Reading antibody substitutions against a DUF5615 family protein

The target is a DUF5615 family PIN-like protein from an Acidobacteriaceae bacterium, possibly a single domain of it. The site combines helical surfaces with a proline-containing loop, and the binder is an antibody Fv. All structures and outcomes here are computed predictions, not measurements.

Target sequence: MKLLFDANLSPRLVDKLLDLFPDSIHLFDLPLPRKAPDQVIWSYAKHNGYSIITTDGDDYPPLTRRYGPPPQVILLESWRYPTKLALELIRANAILIAEFSATSGGLLILRA

Starting Fv: VH: QVQLVQSGAEVKKPGASVKVSCKASGYTSTSKYYHWVRQAPGQGLEYMGWIYPRSGNTNYAQKFQGRVTMTRDTSISTVYMEVRRLRSDDTAVYYCATNEEGDIVWGQGTLVTVSS VL: DIVMTQSPSSLSASVGDRVTITCRASQNIGLFLHWYQHEPGKAPKLLIYAAHYIQGGVTSRFSGSGSGTDFTLTISTLQPEDFATYYCLQYVQLPYTFGGGTKVDIK

In silico complex, binder last:
């Protein structure tokens, strides 16, 4: 499973999760302007087989509800986490994320 | 706002090596890719490869595999590109580039001239 | 590597002409193609991102279209400052690859 980390998560998470998600990228690794529409990023994830991970319930979760997966979306619920807490939450739920990736579900919500 | 400042022009003989530096000035993260692109006189843009400074991981376009080495020094926000066993057809302007918050930032270019 | 085949390699045109430039990818790249303008002695300038979105500060004379494997850059009414070389770039997978370029010269 490979993740595309949204702008509201630190690029450092890519490095810190290499053991679990070695082929993941951050949105800022793409040569796209900051103002690129969410639909462009959604389409990139779909085309390239990424699952999107975000802290913002208003950007990609509505897209996956409307159009369905792929891409699947993982939401770290509702408001910004410090990077350390986001890392801990993702690691604590690595098995759940792996199980979710094998389903046809569009959205996984992780709560601290 | 980030600027990429490259080392100055170089003149080299065939068989030598050249190492071009690319320093990020201003605030930047080590968690982003740096790309190298070149343009020989009268030719198009040619992608050479990338380095990810935090890990030191690299990927070289097949044409450059075995002759190009990309390295970094994260303590001074600098990446390097070295071409070994220079040939006259390595004469080109070499550019570094990175994505800074969704904008592509290019260095000013470094002319490398390979002549006997 | 994804091969980007750009055509024509050069063209001659007059101010006021409509110019079209094409780029073909060796495999499906979705919308993930940029168009650059390049003038000698300067860094490349992004014109169009994600096939058809105009970069901020770029005149609306430039437009892009296409998806999958076939892409077009159009200059609706050529101006003196538009005489340059134009490149497509795919960024769907590494290594990123450029087209061969299209030089637009004054007729």
């Amino acid at each position: 499973m490979k993740l595309l980390f949204d702008a509201n998560l630190s690029p450092r998470l890519v490095d810190k999760l290499l053991d679990l998600f070695p082929d993941s990228i951050h949105l800022f690794d793409l040569p796209l302007p900051r103002k690129a529409p969410d639909q462009v990023i959604w389409s990139y994830a779909k085309h390239n087989g990424y699952s999107i991970i975000t802290t913002d319930g208003d950007d990609y979760p509505p897209l996956t509800r409307r159009y369905g997966p792929p891409p699947q979306v993982i939401l770290l619920e509702s408001w910004r986490y410090p990077t350390k807490l986001a890392l801990e939450l993702i690691r604590a739920n690595a098995i759940l994320i792996a199980e979710f990736s094998a389903t046809s579900g569009g959205l996984l919500i992780l709560r601290a | 706002q980030v600027q990429l400042v490259q080392s100055g022009a170089e003149v080299k003989k065939p068989g030598a090596s050249v190492k071009v530096s690319c320093k990020a000035s201003g605030y930047t993260s080590t968690s982003k890719y740096y790309h190298w692109v070149r343009q020989a006189p009268g030719q198009g843009l040619e992608y050479m490869g990338w380095i990810y400074p935090r890990s030191g991981n690299t990927n070289y376009a097949q044409k450059f595999q075995g002759r190009v080495t990309m390295t970094r020094d994260t303590s001074i926000s600098t990446v390097y590109m070295e071409v070994r066993r220079l040939r006259s057809d390595d004469t080109a302007v070499y550019y570094c580039a990175t994505n800074e918050e969704g904008d592509i930032v290019w260095g000013q270019g470094t002319l490398v001239t390979v002549s006997s | 590597d994804i091969v980007m085949t750009q055509s024509p390699s050069s063209l001659s045109a007059s101010v006021g002409d409509r110019v079209t430039i094409t780029c073909r990818a060796s495999q499906n790249i979705g919308l993930f193609l940029h168009w650059y303008q390049h003038e000698p002695g300067k860094a490349p300038k992004l014109l169009i991102y994600a096939a058809h979105y105009i970069q901020g500060g770029v005149t609306s004379r430039f437009s892009g279209s296409g998806s999958g494997t076939d892409f077009t850059l159009t200059i609706s009414t050529l101006q003196p400052e538009d005489f340059a070389t134009y490149y497509c770039l795919q960024y769907v997978q590494l290594p990123y690859t450029f087209g061969g370029g299209t030089k637009v010269d004054i007729k």

Binder residues carry H: or L: for the heavy or light chain, each numbered sequentially, and target residues have no prefix. Every round is compared with the current lead, initially the starting Fv.

Round 1. L:Y91N, in CDR-L3, is predicted to destabilize the complex greatly. The tyrosine rests against P31, L32 and Y44, while the asparagine variant yields no reliable bound structure. A small polar amide probably cannot replace a ring on this largely nonpolar patch.

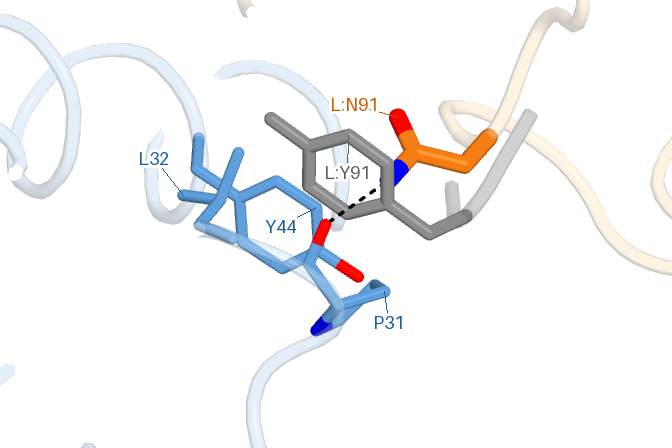
L:Y91N is shown near P31, L32 and Y44, with the old side chain gray, the new one orange and target residues blue. Here and below, any dashes link polar atoms that lie close in one sampled model; the text counts only contacts that most of the models share.

Round 2. Together, H:N99R, H:G102E and L:G56A bring a large predicted destabilization. In CDR-H3, H:N99 hydrogen-bonds to the L30 backbone and H:G102 grazes the same loop, while L:G56 in CDR-L2 brushes K35. Long charged side chains may crowd that loop, but the variant's placement is too uncertain to assign blame.

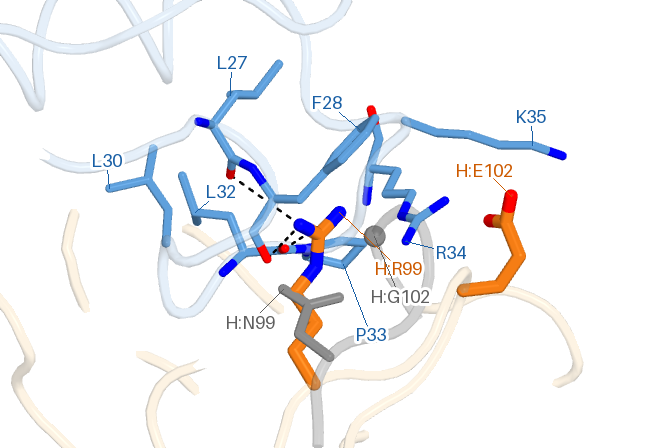
H:N99R and H:G102E are shown near F28, L30, L32, P33 and R34.

Round 3. H:S31N with L:G56P is predicted to destabilize the complex. The CDR-H1 asparagine keeps serine's contact with P11 and adds R12, and the proline skims K35 as glycine did. Further contacts appear with P33, R34 and P37, so the contacts do not explain the setback.

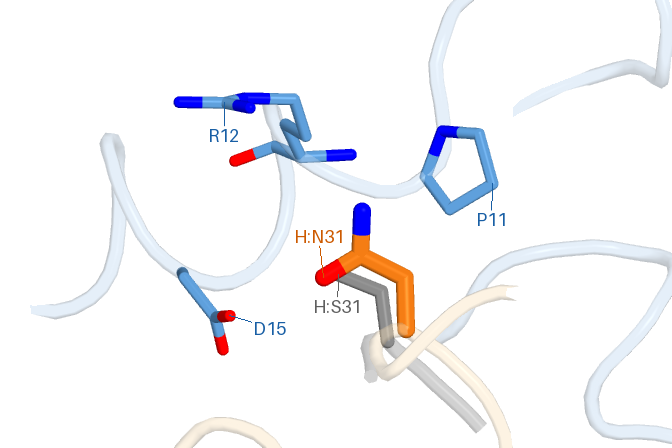
H:S31N is shown near P11, R12 and D15.

Round 4. With L:Y91L, the prediction is a much less stable complex. No dependable binding arrangement emerges once the ring leaves P31, L32 and Y44. Since both leucine and asparagine fare poorly, the position seems to need aromatic size and flatness as well as hydrophobicity.

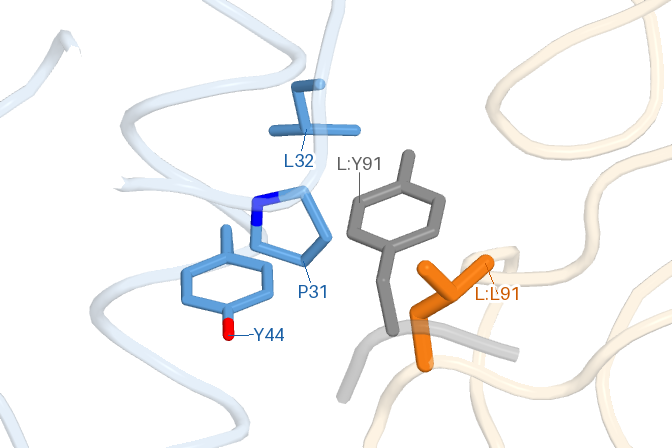
L:Y91L is shown near P31, L32 and Y44.

Round 5. L:A50K, in CDR-L2, is predicted to destabilize the complex severely. Alanine's methyl group sits against V40, and the lysine variant cannot be positioned with confidence. This snug, nonpolar spot probably has little room for a long charged side chain.

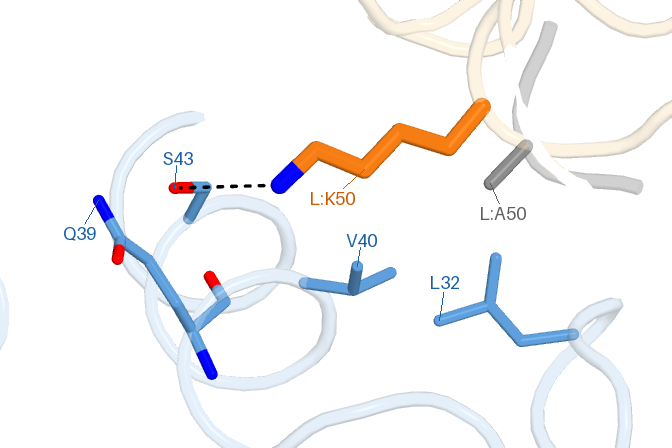
L:A50K is shown near L32, Q39, V40 and S43.

Round 6. H:T28D and H:N99I are jointly predicted to stabilize the complex. In CDR-H1, a threonine with no steady partner becomes an aspartate that forms a salt bridge with R12. H:I99 gives up asparagine's hydrogen bond to L30 and leans on P31. Charge pairing and nonpolar packing may both help, and the pair becomes the current lead.

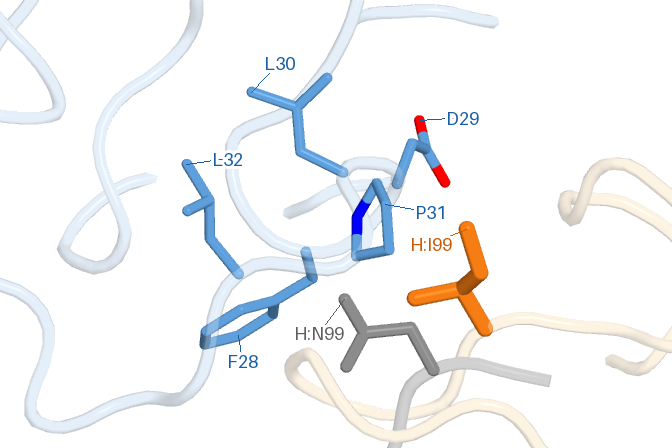
H:N99I is shown beside the target segment from F28 to L32.

Round 7. A large predicted stabilization follows L:G30I, L:Y91F and L:V92K. In CDR-L1, isoleucine lies against H47, which glycine hardly reached. L:F91 retains the packing on P31, L32 and Y44, suggesting that the hydroxyl is dispensable, although the position's backbone hydrogen bond to Y44 disappears. Where valine leaned on H47, L:K92 packs against N48 and hydrogen-bonds to it and to the H47 backbone, while its own backbone bonds to Y44 and N48. Better coverage of this helix end plausibly explains the gain, though the individual contributions are unknown. All three enter the current lead.

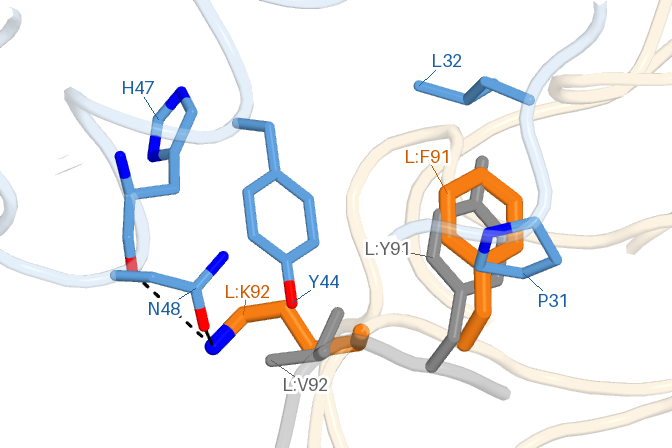
L:Y91F and L:V92K are shown near P31, L32, Y44, H47 and N48.

Round 8. L:P95L, in CDR-L3, is predicted to stabilize the complex. Neither residue steadily touches the target, but H:D28 gains packing against R12, and L:K92 against H47. The effect is presumably indirect, perhaps because removing proline lets the loop settle differently. The current lead now includes this leucine.

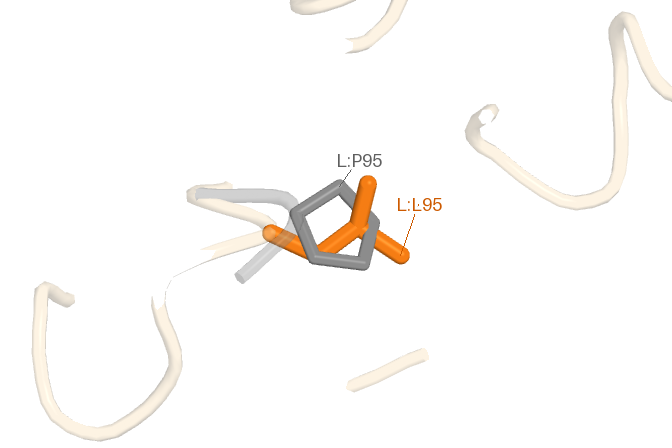
L:P95L is shown with no target residue close enough to draw.

Round 9. Combining H:D28W, L:L94W and L:Y96L gives a predicted destabilization. H:W28 loses the R12 salt bridge and finds no replacement. In CDR-L3, L:W94 trades I25 for D29 and L30, and L:L96 loses tyrosine's contact with P31. H:I99 also lets go of D29 and L30. These losses apparently outweigh tryptophan's new packing, and the current lead stands.

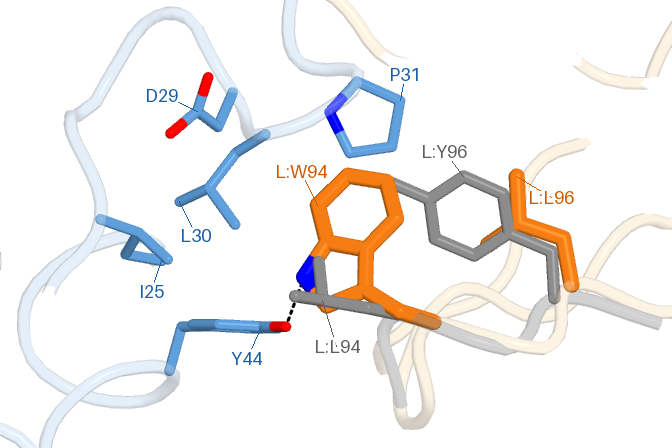
L:L94W and L:Y96L are shown near I25, D29, L30, P31 and Y44.

Round 10. The set L:H34Y, L:Y53M and L:Q55P is predicted to destabilize the complex sharply. In CDR-L1, tyrosine preserves histidine's packing and hydrogen bond with P31 and adds a bond to the L32 backbone. In CDR-L2, methionine keeps P37 but loses V40, and proline gives up glutamine's contact with P33. Thinner packing here may cost more than the added hydrogen bond returns.

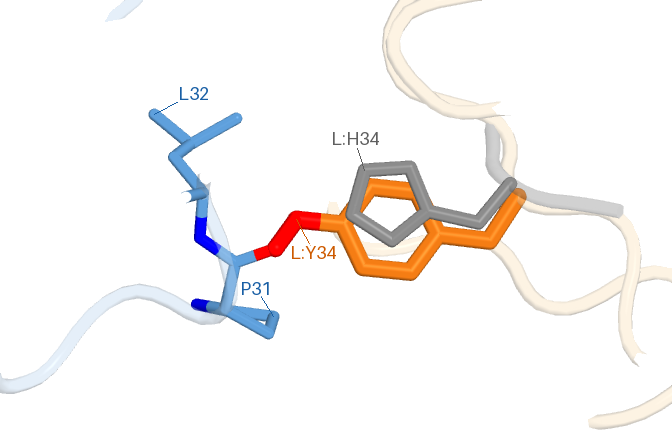
L:H34Y is shown near P31 and L32.

Round 11. L:L31I, in CDR-L1, leaves predicted stability essentially unchanged. Both isomers only graze V40, so their branching probably matters little. A salt bridge appears between H:R54 and D15 without evident benefit, and the substitution is not kept.

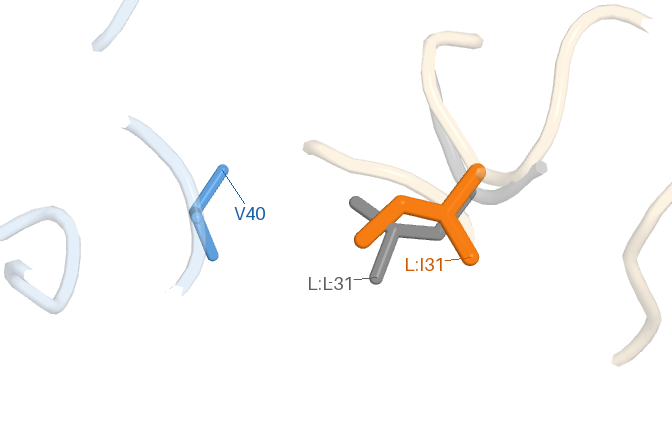
L:L31I is shown near V40.

Round 12. Predicted stability hardly moves with H:S29F. Neither side chain at this CDR-H1 position has a lasting target contact, so the ring apparently has nothing to cover. H:R54 picks up L18, but the current lead stays.

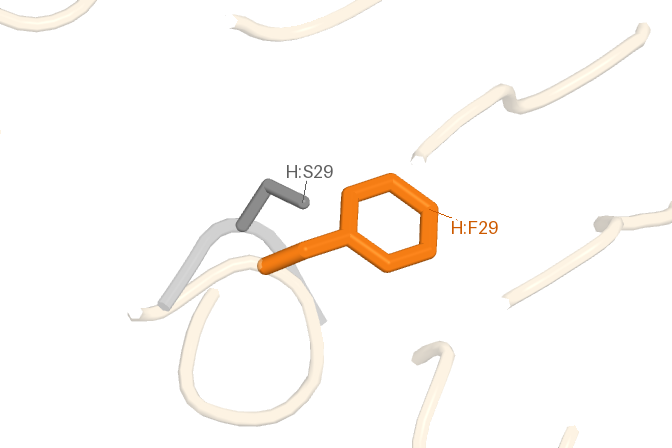
H:S29F is shown with no target residue close enough to draw.

Round 13. H:Y33K plus H:E101S is predicted to be about neutral for the complex. In CDR-H1, lysine replaces tyrosine's packing on D29 with a salt bridge. In CDR-H3, serine surrenders glutamate's salt bridge with R34 and its contact with F28. Elsewhere, hydrogen bonds form with Y44 and D29, while those from H:S31 and H:Y52 to D15 vanish. Gains and losses seem to cancel, and neither substitution is retained.

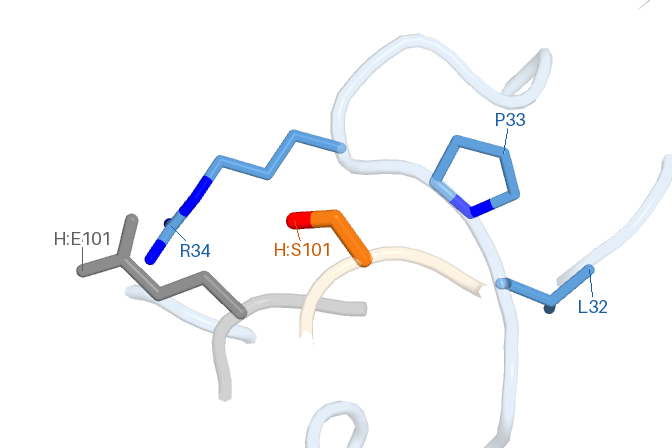
H:E101S is shown near L32, P33 and R34, with the old binder overlaid on the new pose.

Round 14. H:G102D, L:F32W and L:Y49V together are predicted to destabilize the complex greatly. Beforehand, the glycine skirts the P31 loop, L:F32 in CDR-L1 covers S43, Y44 and H47, and framework residue L:Y49 meets P33 and A36. The variant has no trustworthy bound model. Crowding by aspartate or tryptophan, or a gap left by valine, could be responsible. Both sets that add an acid at H:G102 fare badly, though neither isolates it.

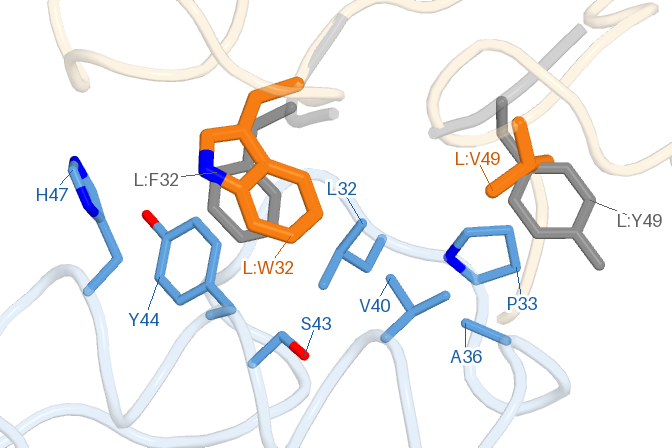
L:F32W and L:Y49V are shown near P33, A36, S43, Y44 and H47.

Round 15. For L:F32D with L:L94W, the predicted destabilization is large. Aspartate still touches Y44 and hydrogen-bonds to N48, but loses the ring's contacts with S43 and H47. L:W94 keeps I25 and adds D29 and L30, while L:A50 loses V40. Replacing the ring with a small charged group is a likely cause, although tryptophan is also present in the unfavorable round 9 and may contribute.

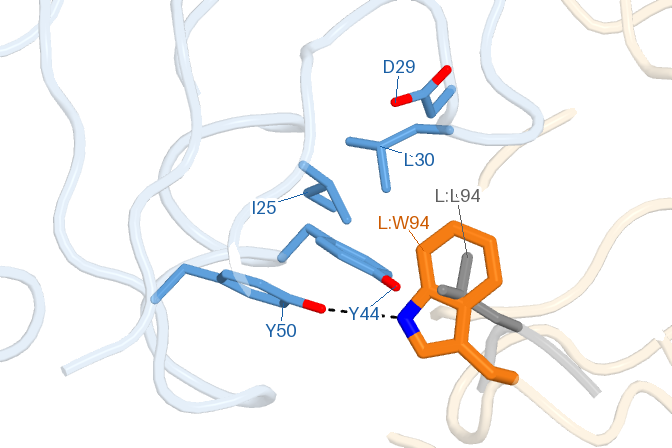
L:L94W is shown near I25, D29, L30 and Y44.

The best design overall comes from round 8 and carries H:T28D, H:N99I, L:G30I, L:Y91F, L:V92K and L:P95L. Its interface is modelled with confidence, and its complex is predicted to be far more stable than the starting one.

Final Fv: VH: QVQLVQSGAEVKKPGASVKVSCKASGYDSTSKYYHWVRQAPGQGLEYMGWIYPRSGNTNYAQKFQGRVTMTRDTSISTVYMEVRRLRSDDTAVYYCATIEEGDIVWGQGTLVTVSS VL: DIVMTQSPSSLSASVGDRVTITCRASQNIILFLHWYQHEPGKAPKLLIYAAHYIQGGVTSRFSGSGSGTDFTLTISTLQPEDFATYYCLQFKQLLYTFGGGTKVDIK

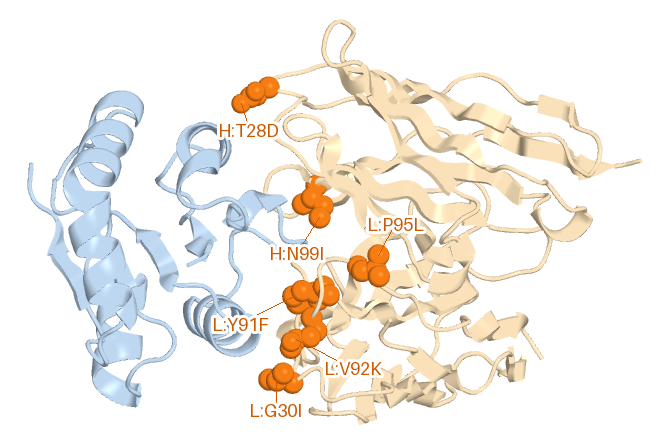
The final complex is shown with the target pale blue, the binder pale orange and the side chains that differ from the start as orange spheres.

The predictions favor a binder that encloses the target's P31 loop and covers the helix from V40 to N48. The clearest preferences are an aromatic ring at L:91, against P31, L32 and Y44, and a small residue at L:50, against V40. Evidence from combined substitutions supports keeping L:F32 on the helix, L:Y96 on P31, and L:Y49, L:Y53 and L:Q55 along P33 to V40. It also favors isoleucine at H:99 and L:30 for packing, an acid at H:28 opposite R12, and lysine at L:92 for hydrogen bonds to H47 and N48. Leucine at L:95 appears to help indirectly.

The predictions argue against stripping out the central rings or putting a long charged side chain at L:50, and more tentatively against charges at H:99 and H:102. An added hydrogen bond or salt bridge is no assurance of a predicted gain when existing contacts are lost to make it.